# Substitutions in a minibinder directed at sorbitol dehydrogenase

The target was sorbitol dehydrogenase from Eubacteriales, an enzyme of the kind that oxidizes sorbitol to fructose.

Target sequence: MKAVVLKTDNQIHYMDAPKPALRHGEVLVQVKACGICGSDIRYLEGENPWSQQTLGYVTQNPDNMILGHEFAGEVVEVKDKKDEYLLGKKVGVIVYNTCKSCEFCRTGRMNLCKNTKHIGHGAGWGEMEFYPGGMAEYCQVWSDHVYPFENSTFEEVSTLDFVAVGLAAVSKIKKVFAEDAVIIGTGPVGLSIIQLLKLKGARRVYCVDILDYAFEVAKEVGADGVFNSTEADVVPEILDRTDGLGAAMVFDTVGTEETQKMALAVCKGEGTVVNLVCNTTKVQYQLKDFSSERSIVSVANASDDLFYDCLKMLEAGRLNVKPLITDVLPLEKALEGFERLMNREETGAIKVILKP

Starting binder, 78 residues: SSFYSMSSPVTIAAQKLIRAGRRARDGGEEESREFERVYREELGRLSPEERARLIQLLRIVAGNNEVARALLRLVEAD

Folding the sequences together gives this model.
């Protein structure tokens, strides 16, 4: 089969890989759409976002890693008789599986498991000739991690991997109704958070970025204001629009020292900064930066229930992900897709979908 | 589903440098001074290992981007 494979030179190769052979508990998905994520770019630089989030340190990437963890497709083969009802179904995919035995798994907090296997990350599989990923014609998936759908496109359903992360971030906030929010970063996750906050009854949602290419999309999906932080001091602008107090919730999808400090500066008393970013960035805080009971919390993955909730809302027409999909390319043009995302100010790229 | 950070220090540096470089290409002396400021700041924040990763990412873009090609030459000469 054709696949996009990361080699130990940190370059992607559009090459032949073995078609997956199923094990018990697996189905074969014929991939119909696979998105490119910012973490795929981090794998190309030789970093490992999975190990930082899961283990708390950076590990070396394996050879023959098929990329892609934002995908949907059709079930074309099953291993077990109990799964035969899935044959021919269009499915969304939850791309990680857990140990099922640790405290977090046993208490329904599977997103915190330290012993995971990840499709598209080359992670937790032990030694393999090729590591499974969605940037291929076919991918094996656990039969209990495929979610049938009927009314949405494959491209739309492929976005739910990051939309569910947005919902996990918003779910850290006890009270969204009638409160103001700031979202730092207008990438796919930030744009998803706008819609989810509005569905939960947020009063005003403001977005901040150093690039403005996605600001019209941000407004289209419900942003009440957009600010380019290279062109204005955002802190006074936000305070002016939040009764002089700041926002009750601030979402940092960028994860720099500047954005972490900005997040606290626009956060009101008793407010919460939600950090969506796990990287090696160092941030120096003063203890006064947390004055008036300000908090920072983090987000790790999305649990299966949040993915399914997003699928139900998408299928009901309550989520609008079409404006986020700016580019659709054949799988063999994966490198062009990466280039467009690296050059998004010129290309306008938000989400690039690859079609095998 | 969300083990990934949306960005890294290296991807952010690349985006800032390409943006400032494009504006310097299309602008005047003010944009050229801004590029020099951004270049010093972003390269000054990166470790030697992170600079090597920046070079790797710029090579990916340089095939179809004159600004990235020029940046790659500057960073490699530095």
């Amino acid at each position: 089969m054709k696949a996009v494979v990361l080699k130990t030179d940190n370059q992607i190769h559009y090459m032949d890989a073995p078609k997956p052979a199923l094990r018990h508990g697996e189905v074969l998905v014929q991939v119909k759409a696979c998105g490119i994520c910012g973490s795929d770019i981090r794998y190309l630089e030789g970093e490992n976002p999975w190990s930082q989030q899961t283990l708390g340190y950076v590990t070396q990437n394996p050879d023959n890693m098929i990329l892609g963890h934002e995908f949907a497709g059709e079930v074309v083969e099953v291993k077990d008789k109990k799964d035969e009802y899935l044959l021919g179904k269009k499915v969304g995919v939850i791309v990680y599986n857990t140990c099922k035995s640790c405290e977090f798994c046993r208490t329904g907090r599977m997103n915190l498991c330290k012993n995971t296997k990840h499709i598209g990350h080359g992670a937790g599989w032990g030694e393999m000739e090729f590591y499974p990923g969605g940037m291929a014609e076919y991918c094996q998936v656990w039969s209990d991690h495929v979610y049938p759908f009927e009314n949405s496109t494959f491209e739309e359903v492929s976005t739910l991997d990051f939309v569910a992360v947005g919902l996990a971030a918003v779910s850290k906030i006890k009270k969204v109704f009638a409160e103001d929010a700031v979202i730092i970063g207008t990438g796919p996750v930030g744009l998803s958070i706008i819609q989810l906050l509005k569905l939960k009854g947020a009063r005003r949602v403001y977005c901040v970025d150093i690039l403005d290419y996605a600001f019209e999309v941000a407004k289209e999906v419900g942003a009440d204001g957009v600010f380019n932080s290279t062109e204005a001091d955002v802190v006074p602008e936000i305070l002016d629009r939040t009764d002089g107090l700041g926002a009750a919730m601030v979402f940092d999808t960028v994860g720099t020292e500047e954005t972490q400090k900005m997040a606290l500066a626009v956060c009101k008393g008793e407010g919460t900064v939600v950090n969506l970013v796990c990287n090696t960035t160092k941030v120096q805080y003063q203890l006064k930066d947390f004055s008036s009971e300000r908090s920072i919390v983090s987000v790790a993955n999305a649990s299966d229930d949040l993915f399914y909730d997003c699928l139900k809302m998408l299928e009901a027409g309550r989520l609008n992900v079409k404006p986020l999909i700016t580019d659709v390319l054949p799988l063999e043009k994966a490198l062009e897709g990466f280039e467009r995302l690296m050059n998004r100010e010129e290309t306008g790229a938000i989400k690039v979908i690859l079609k095998p | 589903s969300s083990f990934y950070s949306m960005s890294s220090p290296v991807t952010i540096a690349a985006q800032k440098l390409i943006r400032a470089g494009r504006r310097a290409r299309d602008g005047g002396e003010e944009e050229s001074r801004e590029f020099e400021r951004v270049y010093r700041e972003e390269l000054g924040r990166l470790s030697p290992e992170e600079r090597a990763r920046l070079i790797q990412l710029l090579r990916i873009v340089a095939g179809n981007n004159e600004v990235a090609r020029a940046l790659l030459r500057l960073v490699e000469a530095d």

The target site included a helix bearing R42, L44 and E45, loops around N10, L211 and V277, and a largely acidic helical stretch from E339 to E346. The binder met it mainly through its N-terminal loop and its first and third helices. Each design was compared with its parent sequence, the best obtained up to that point. All structures and binding outcomes were computed, and none was tested by experiment.

## 1. M6D and Q56H

With M6D in the N-terminal loop and Q56H in helix 3, predicted affinity rose sharply. Binder M6 had only grazed target G38, whereas the shorter D6 packed against it. H56 kept the hydrogen bond that Q56 had made to the backbone of target N10, added one to the backbone of L44, and rested against N10 and E45. An imidazole ring offers both polar atoms and a flat packing face, which may have suited this patch, although the comparison could not apportion the gain. Both substitutions were carried forward.

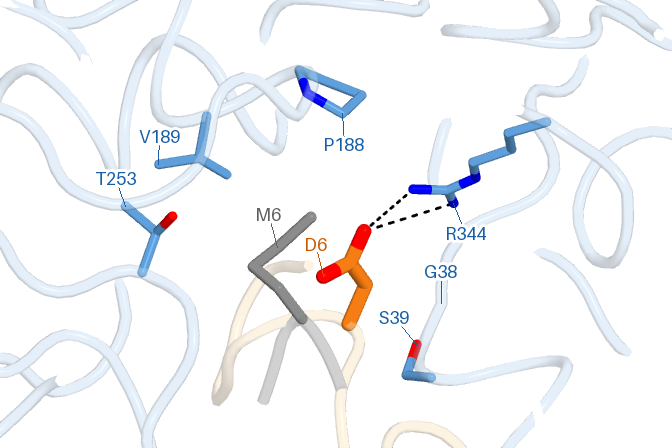
M6D near target G38, S39 and R344, with the old side chain in gray, the new one in orange and target residues in blue. These views use one predicted model apiece and draw its polar contacts as dashes; only those that persist from model to model count as bonds in the text.

## 2. S2R and H56Q

Combining S2R in the loop with the reversion H56Q made the modelled interaction much weaker. Binder S2 had lacked a stable partner, while R2 lay against target Y96, T116, H118 and N301 and hydrogen-bonded to the backbones of N111 and C113. Q56, however, gave up the bond to target L44 and the packing against E45. That loss, or the cost of accommodating a long charged arginine, may have outweighed the new contacts.

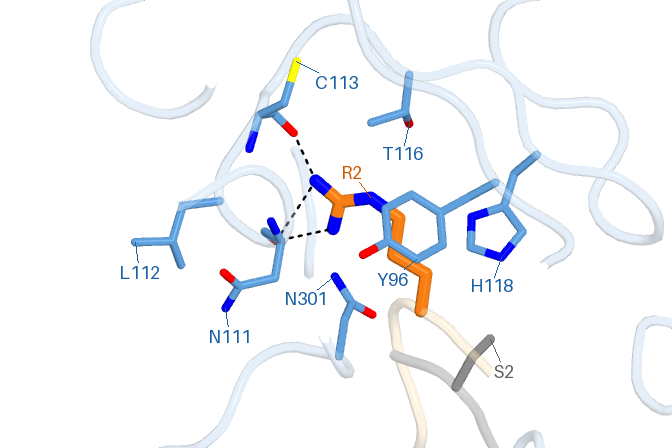
S2R with target Y96, N111, C113, H118 and N301.

## 3. S1I and R23N

The design carrying S1I at the N-terminus and R23N in helix 1 was inferior by the score. The binder shifted, and its first residue exchanged a backbone hydrogen bond to target H69 for packing against M342. Binder R23 had formed a salt bridge with target E345, but the shorter, neutral N23 found no lasting contact. Losing a positive charge beside this acidic stretch plausibly contributed, as might the altered placement.

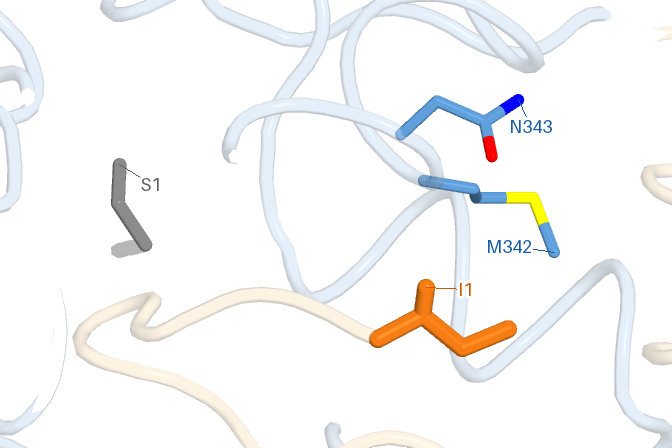
S1I near target M342 and N343, with the old binder superposed on the new pose.

## 4. S7E and K16L

Predicted binding was greatly reduced by S7E in the loop together with K16L in helix 1. Binder S7 had hydrogen-bonded to target R42 and the backbone of V254, whereas E7 merely packed against V254. L16 settled against target I210, which K16 had only brushed, but binder I12 lost its contact with T256 and binder R19 its hold on T230. Glutamate may have been too long to reproduce the close polar contacts of serine.

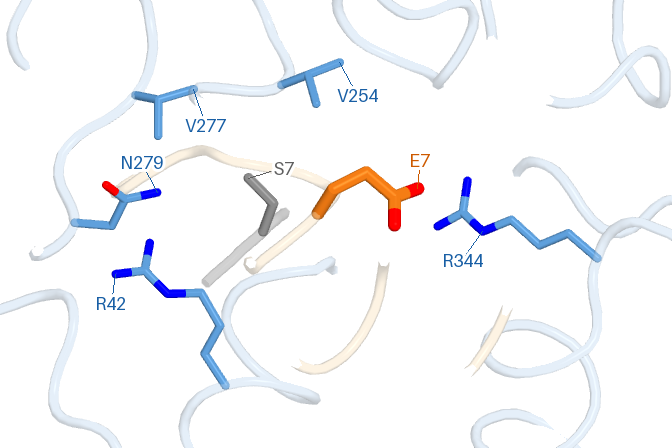
S7E among target R42, V254, V277, N279 and R344.

## 5. S5Y and R53Y

Two tyrosine substitutions, S5Y in the loop and R53Y in helix 3, were computed to be strongly unfavorable as a pair. Y5 packed against target V165, V189 and L276, where serine had made only glancing contacts, but nearby binder S7 lost its bond to target R42. Y53 retained the contact of R53 with target E45 and lost that with E47. The first ring may have displaced the loop, while the second removed a positive charge beside two glutamates.

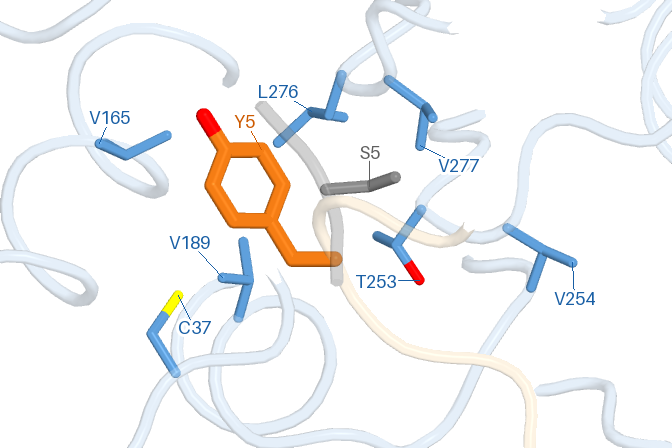
S5Y with target V165, V189, T253 and L276.

## 6. S1E and I60K

Introducing S1E at the N-terminus and I60K in helix 3 gave a design far inferior by the score. In the parent sequence, the backbone of S1 had bonded to target H69, and I60 had packed against target L44. The variant could not be placed reliably, so its contacts were unknown. Replacing a hydrophobic partner of leucine with a charged one was a possible cause.

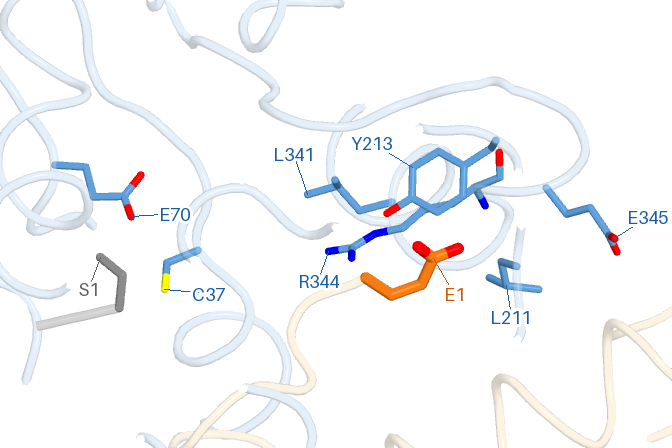
S1E near target C37, E70, R344 and E345, with the variant superposed on the earlier design's pose.

## 7. Y4F and H56N

Predicted affinity fell steeply when Y4F in the loop accompanied H56N. F4 gained packing against target Q53, where Y4 had had no consistent contact. N56 still touched target N10 and E45, but bonded to the backbone of E45 instead of those of N10 and L44. Binder R19 also lost its bond to the backbone of target I210. The rearranged hydrogen bonds may have been costly, though an effect of removing the tyrosine hydroxyl could not be excluded.

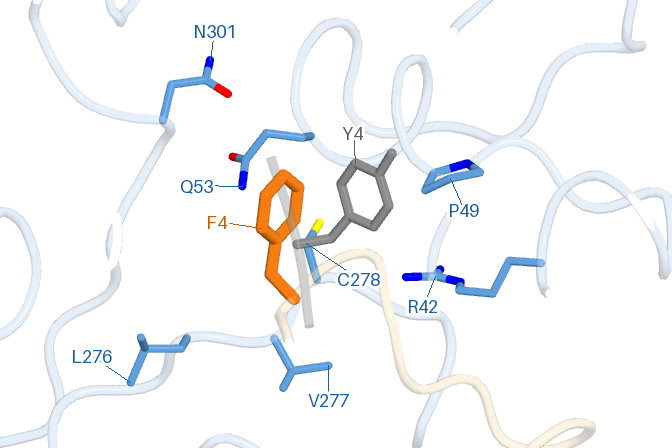
Y4F with target R42, P49, Q53 and N301.

## 8. N65L

The single substitution N65L, in the loop after helix 3, left predicted binding essentially unchanged. Leucine packed against target N343, which asparagine had scarcely reached. Meanwhile, binder R19 gained a salt bridge with target E345 and lost its bond to I210 and its packing against T230. These changes appeared to offset each other, and the parent sequence was retained.

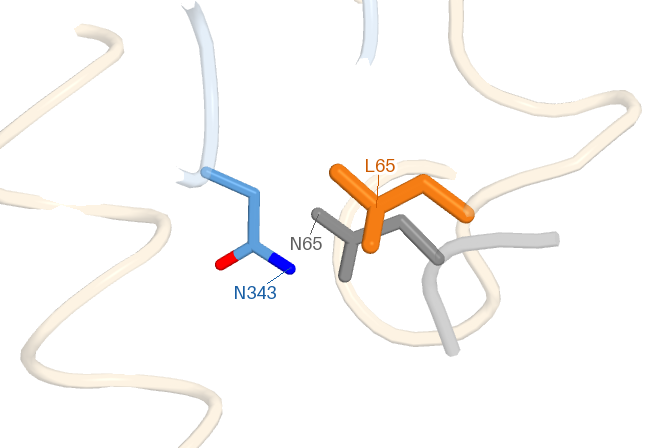
N65L beside target N343.

## 9. S5A and H56Q

The modelled interaction became much weaker with S5A and H56Q. Like serine, A5 only skimmed target T253, L276 and V277. Q56 remained near target N10, L44 and E45 without the hydrogen bonds or firm packing of histidine. The contacts therefore pointed to position 56, although the loss of the serine hydroxyl was not tested separately.

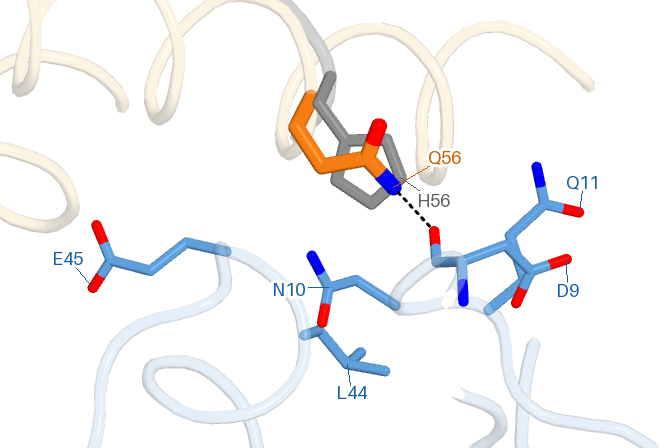
H56Q with target D9, N10, Q11, L44 and E45.

## 10. F3H and H56T

Pairing F3H in the loop with H56T was computed to be highly unfavorable. In a shifted pose, H3 hydrogen-bonded to target Q53 and packed against V165, A300 and N301, whereas F3 had had no settled partner. The short, branched T56 hardly reached target N10, L44 and E45, and binder S7 lost its bond to R42. As in design 2, extra loop contacts did not appear to compensate for a loosened helix 3.

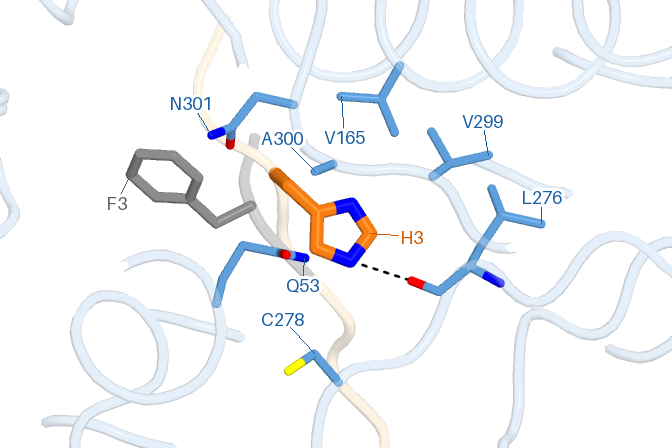
F3H among target Q53, V165, A300 and N301.

## 11. D6S and A14P

With D6S in the loop and A14P in helix 1, predicted affinity fell markedly. Binder D6 had packed against target G38, and A14 had lightly touched M342. No dependable arrangement of the new complex emerged, so contacts could not explain the result. Proline lacks the amide hydrogen needed for helical bonding and may have disrupted helix 1, though losing aspartate could also have mattered.

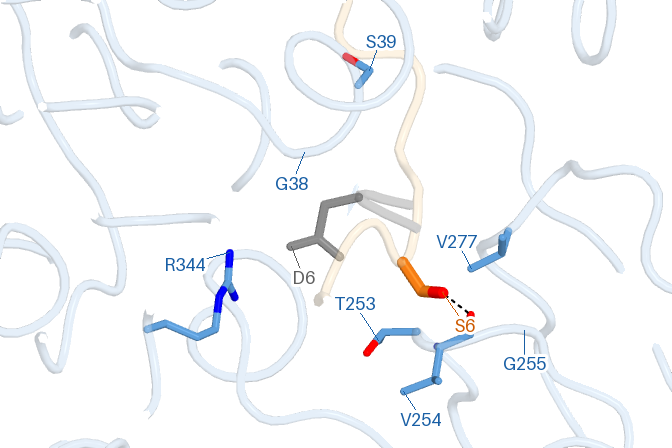
D6S with target G38, S39, V254 and R344.

## 12. Q15E and I18L

Predicted binding was improved by Q15E and I18L, both in helix 1. Q15 had made no persistent contact, whereas E15 formed a salt bridge with target R344 and packed against L211. L18, like isoleucine, only grazed target M342. Farther along the helix, binder R22 gained a hydrogen bond to N343 and binder R25 a salt bridge with E346. Matching the basic residue within this acidic stretch was the likeliest explanation, although Q15E was not tested alone. Both substitutions entered the parent sequence.

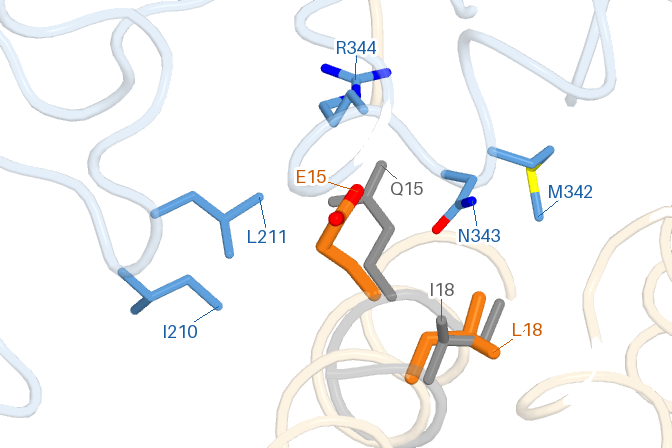
Q15E and I18L with target L211, M342, N343 and R344.

## 13. H56N

Made alone on the updated parent sequence, H56N reduced predicted binding. Asparagine preserved the packing against target N10 and E45, but again replaced the bonds to the N10 and L44 backbones with one to the E45 backbone. This comparison isolated position 56 and suggested that histidine's advantage lay in bridging two separate target segments, which glutamine and threonine had also failed to do. H56 was kept.

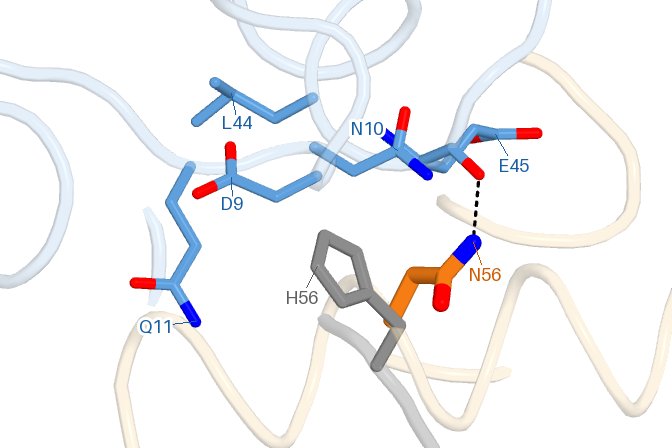
H56N with target N10, Q11, L44 and E45.

## 14. N64D

The design with N64D, in the loop after helix 3, was superior by the score. N64 had hydrogen-bonded to and packed against target E339, while D64 made no stable target contact. Instead, binder I60 gained packing against target Q11, and binder N65 a hydrogen bond to N343. Repulsion from E339 may have let the loop settle differently, but the contacts at position 64 did not themselves explain the gain. The substitution was retained.

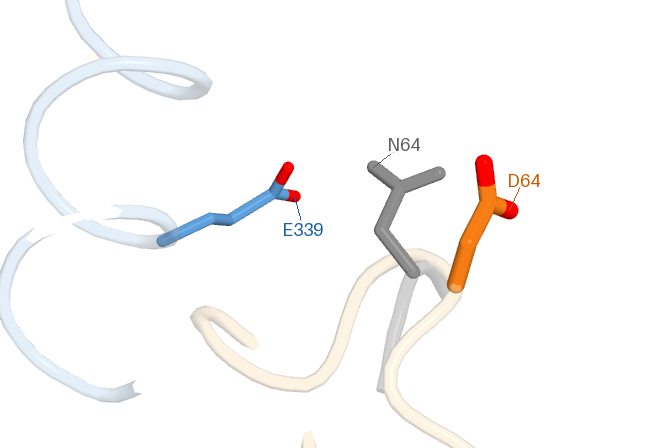
N64D near target E339.

## The resulting binder and the target's preferences

Design 14 was the best overall. It carried M6D, Q15E, I18L, Q56H and N64D, and its predicted affinity was far above that of the starting binder.

Final sequence: SSFYSDSSPVTIAAEKLLRAGRRARDGGEEESREFERVYREELGRLSPEERARLIHLLRIVAGDNEVARALLRLVEAD

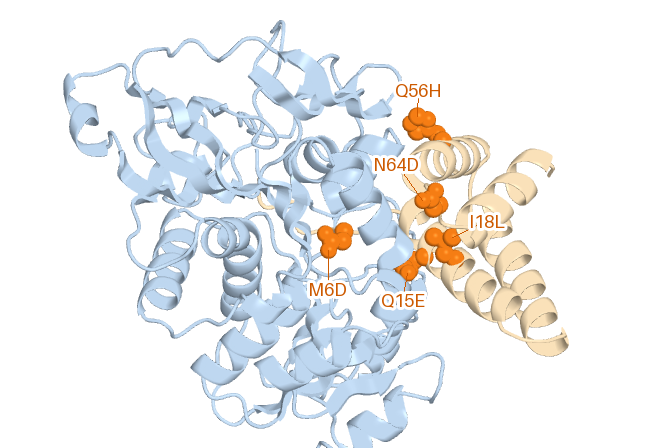
The final complex, with the target in pale blue, the binder in pale orange and side chains differing from the start as orange spheres.

In helix 3, the predictions favored histidine at binder position 56, spanning the backbones of target N10 and L44. Hydrophobic L57, I60 and V61 accompanied it, covering target I41, L44 and M342. In the following loop, aspartate was preferred to asparagine at position 64, while leucine at 65 offered no advantage.

Along helix 1, the favored pattern was complementary charge: binder E15 faced target R344, K16 faced E258, and R22, R23 and R25 faced E345 and E346. Binder R19 held target I210, L211 and T230. In the N-terminal loop, the best models retained small polar residues at positions 5 to 8, close to target G38, R42, E45 and V254.

The predictions argued most directly against replacing H56. More tentatively, because these substitutions came in pairs, they disfavored larger side chains at binder positions 1, 2, 5 and 7, loss of arginine at 23 or 53, lysine at 60 and proline within helix 1. Additional contacts were a poor guide to predicted affinity when established hydrogen bonds were lost in exchange.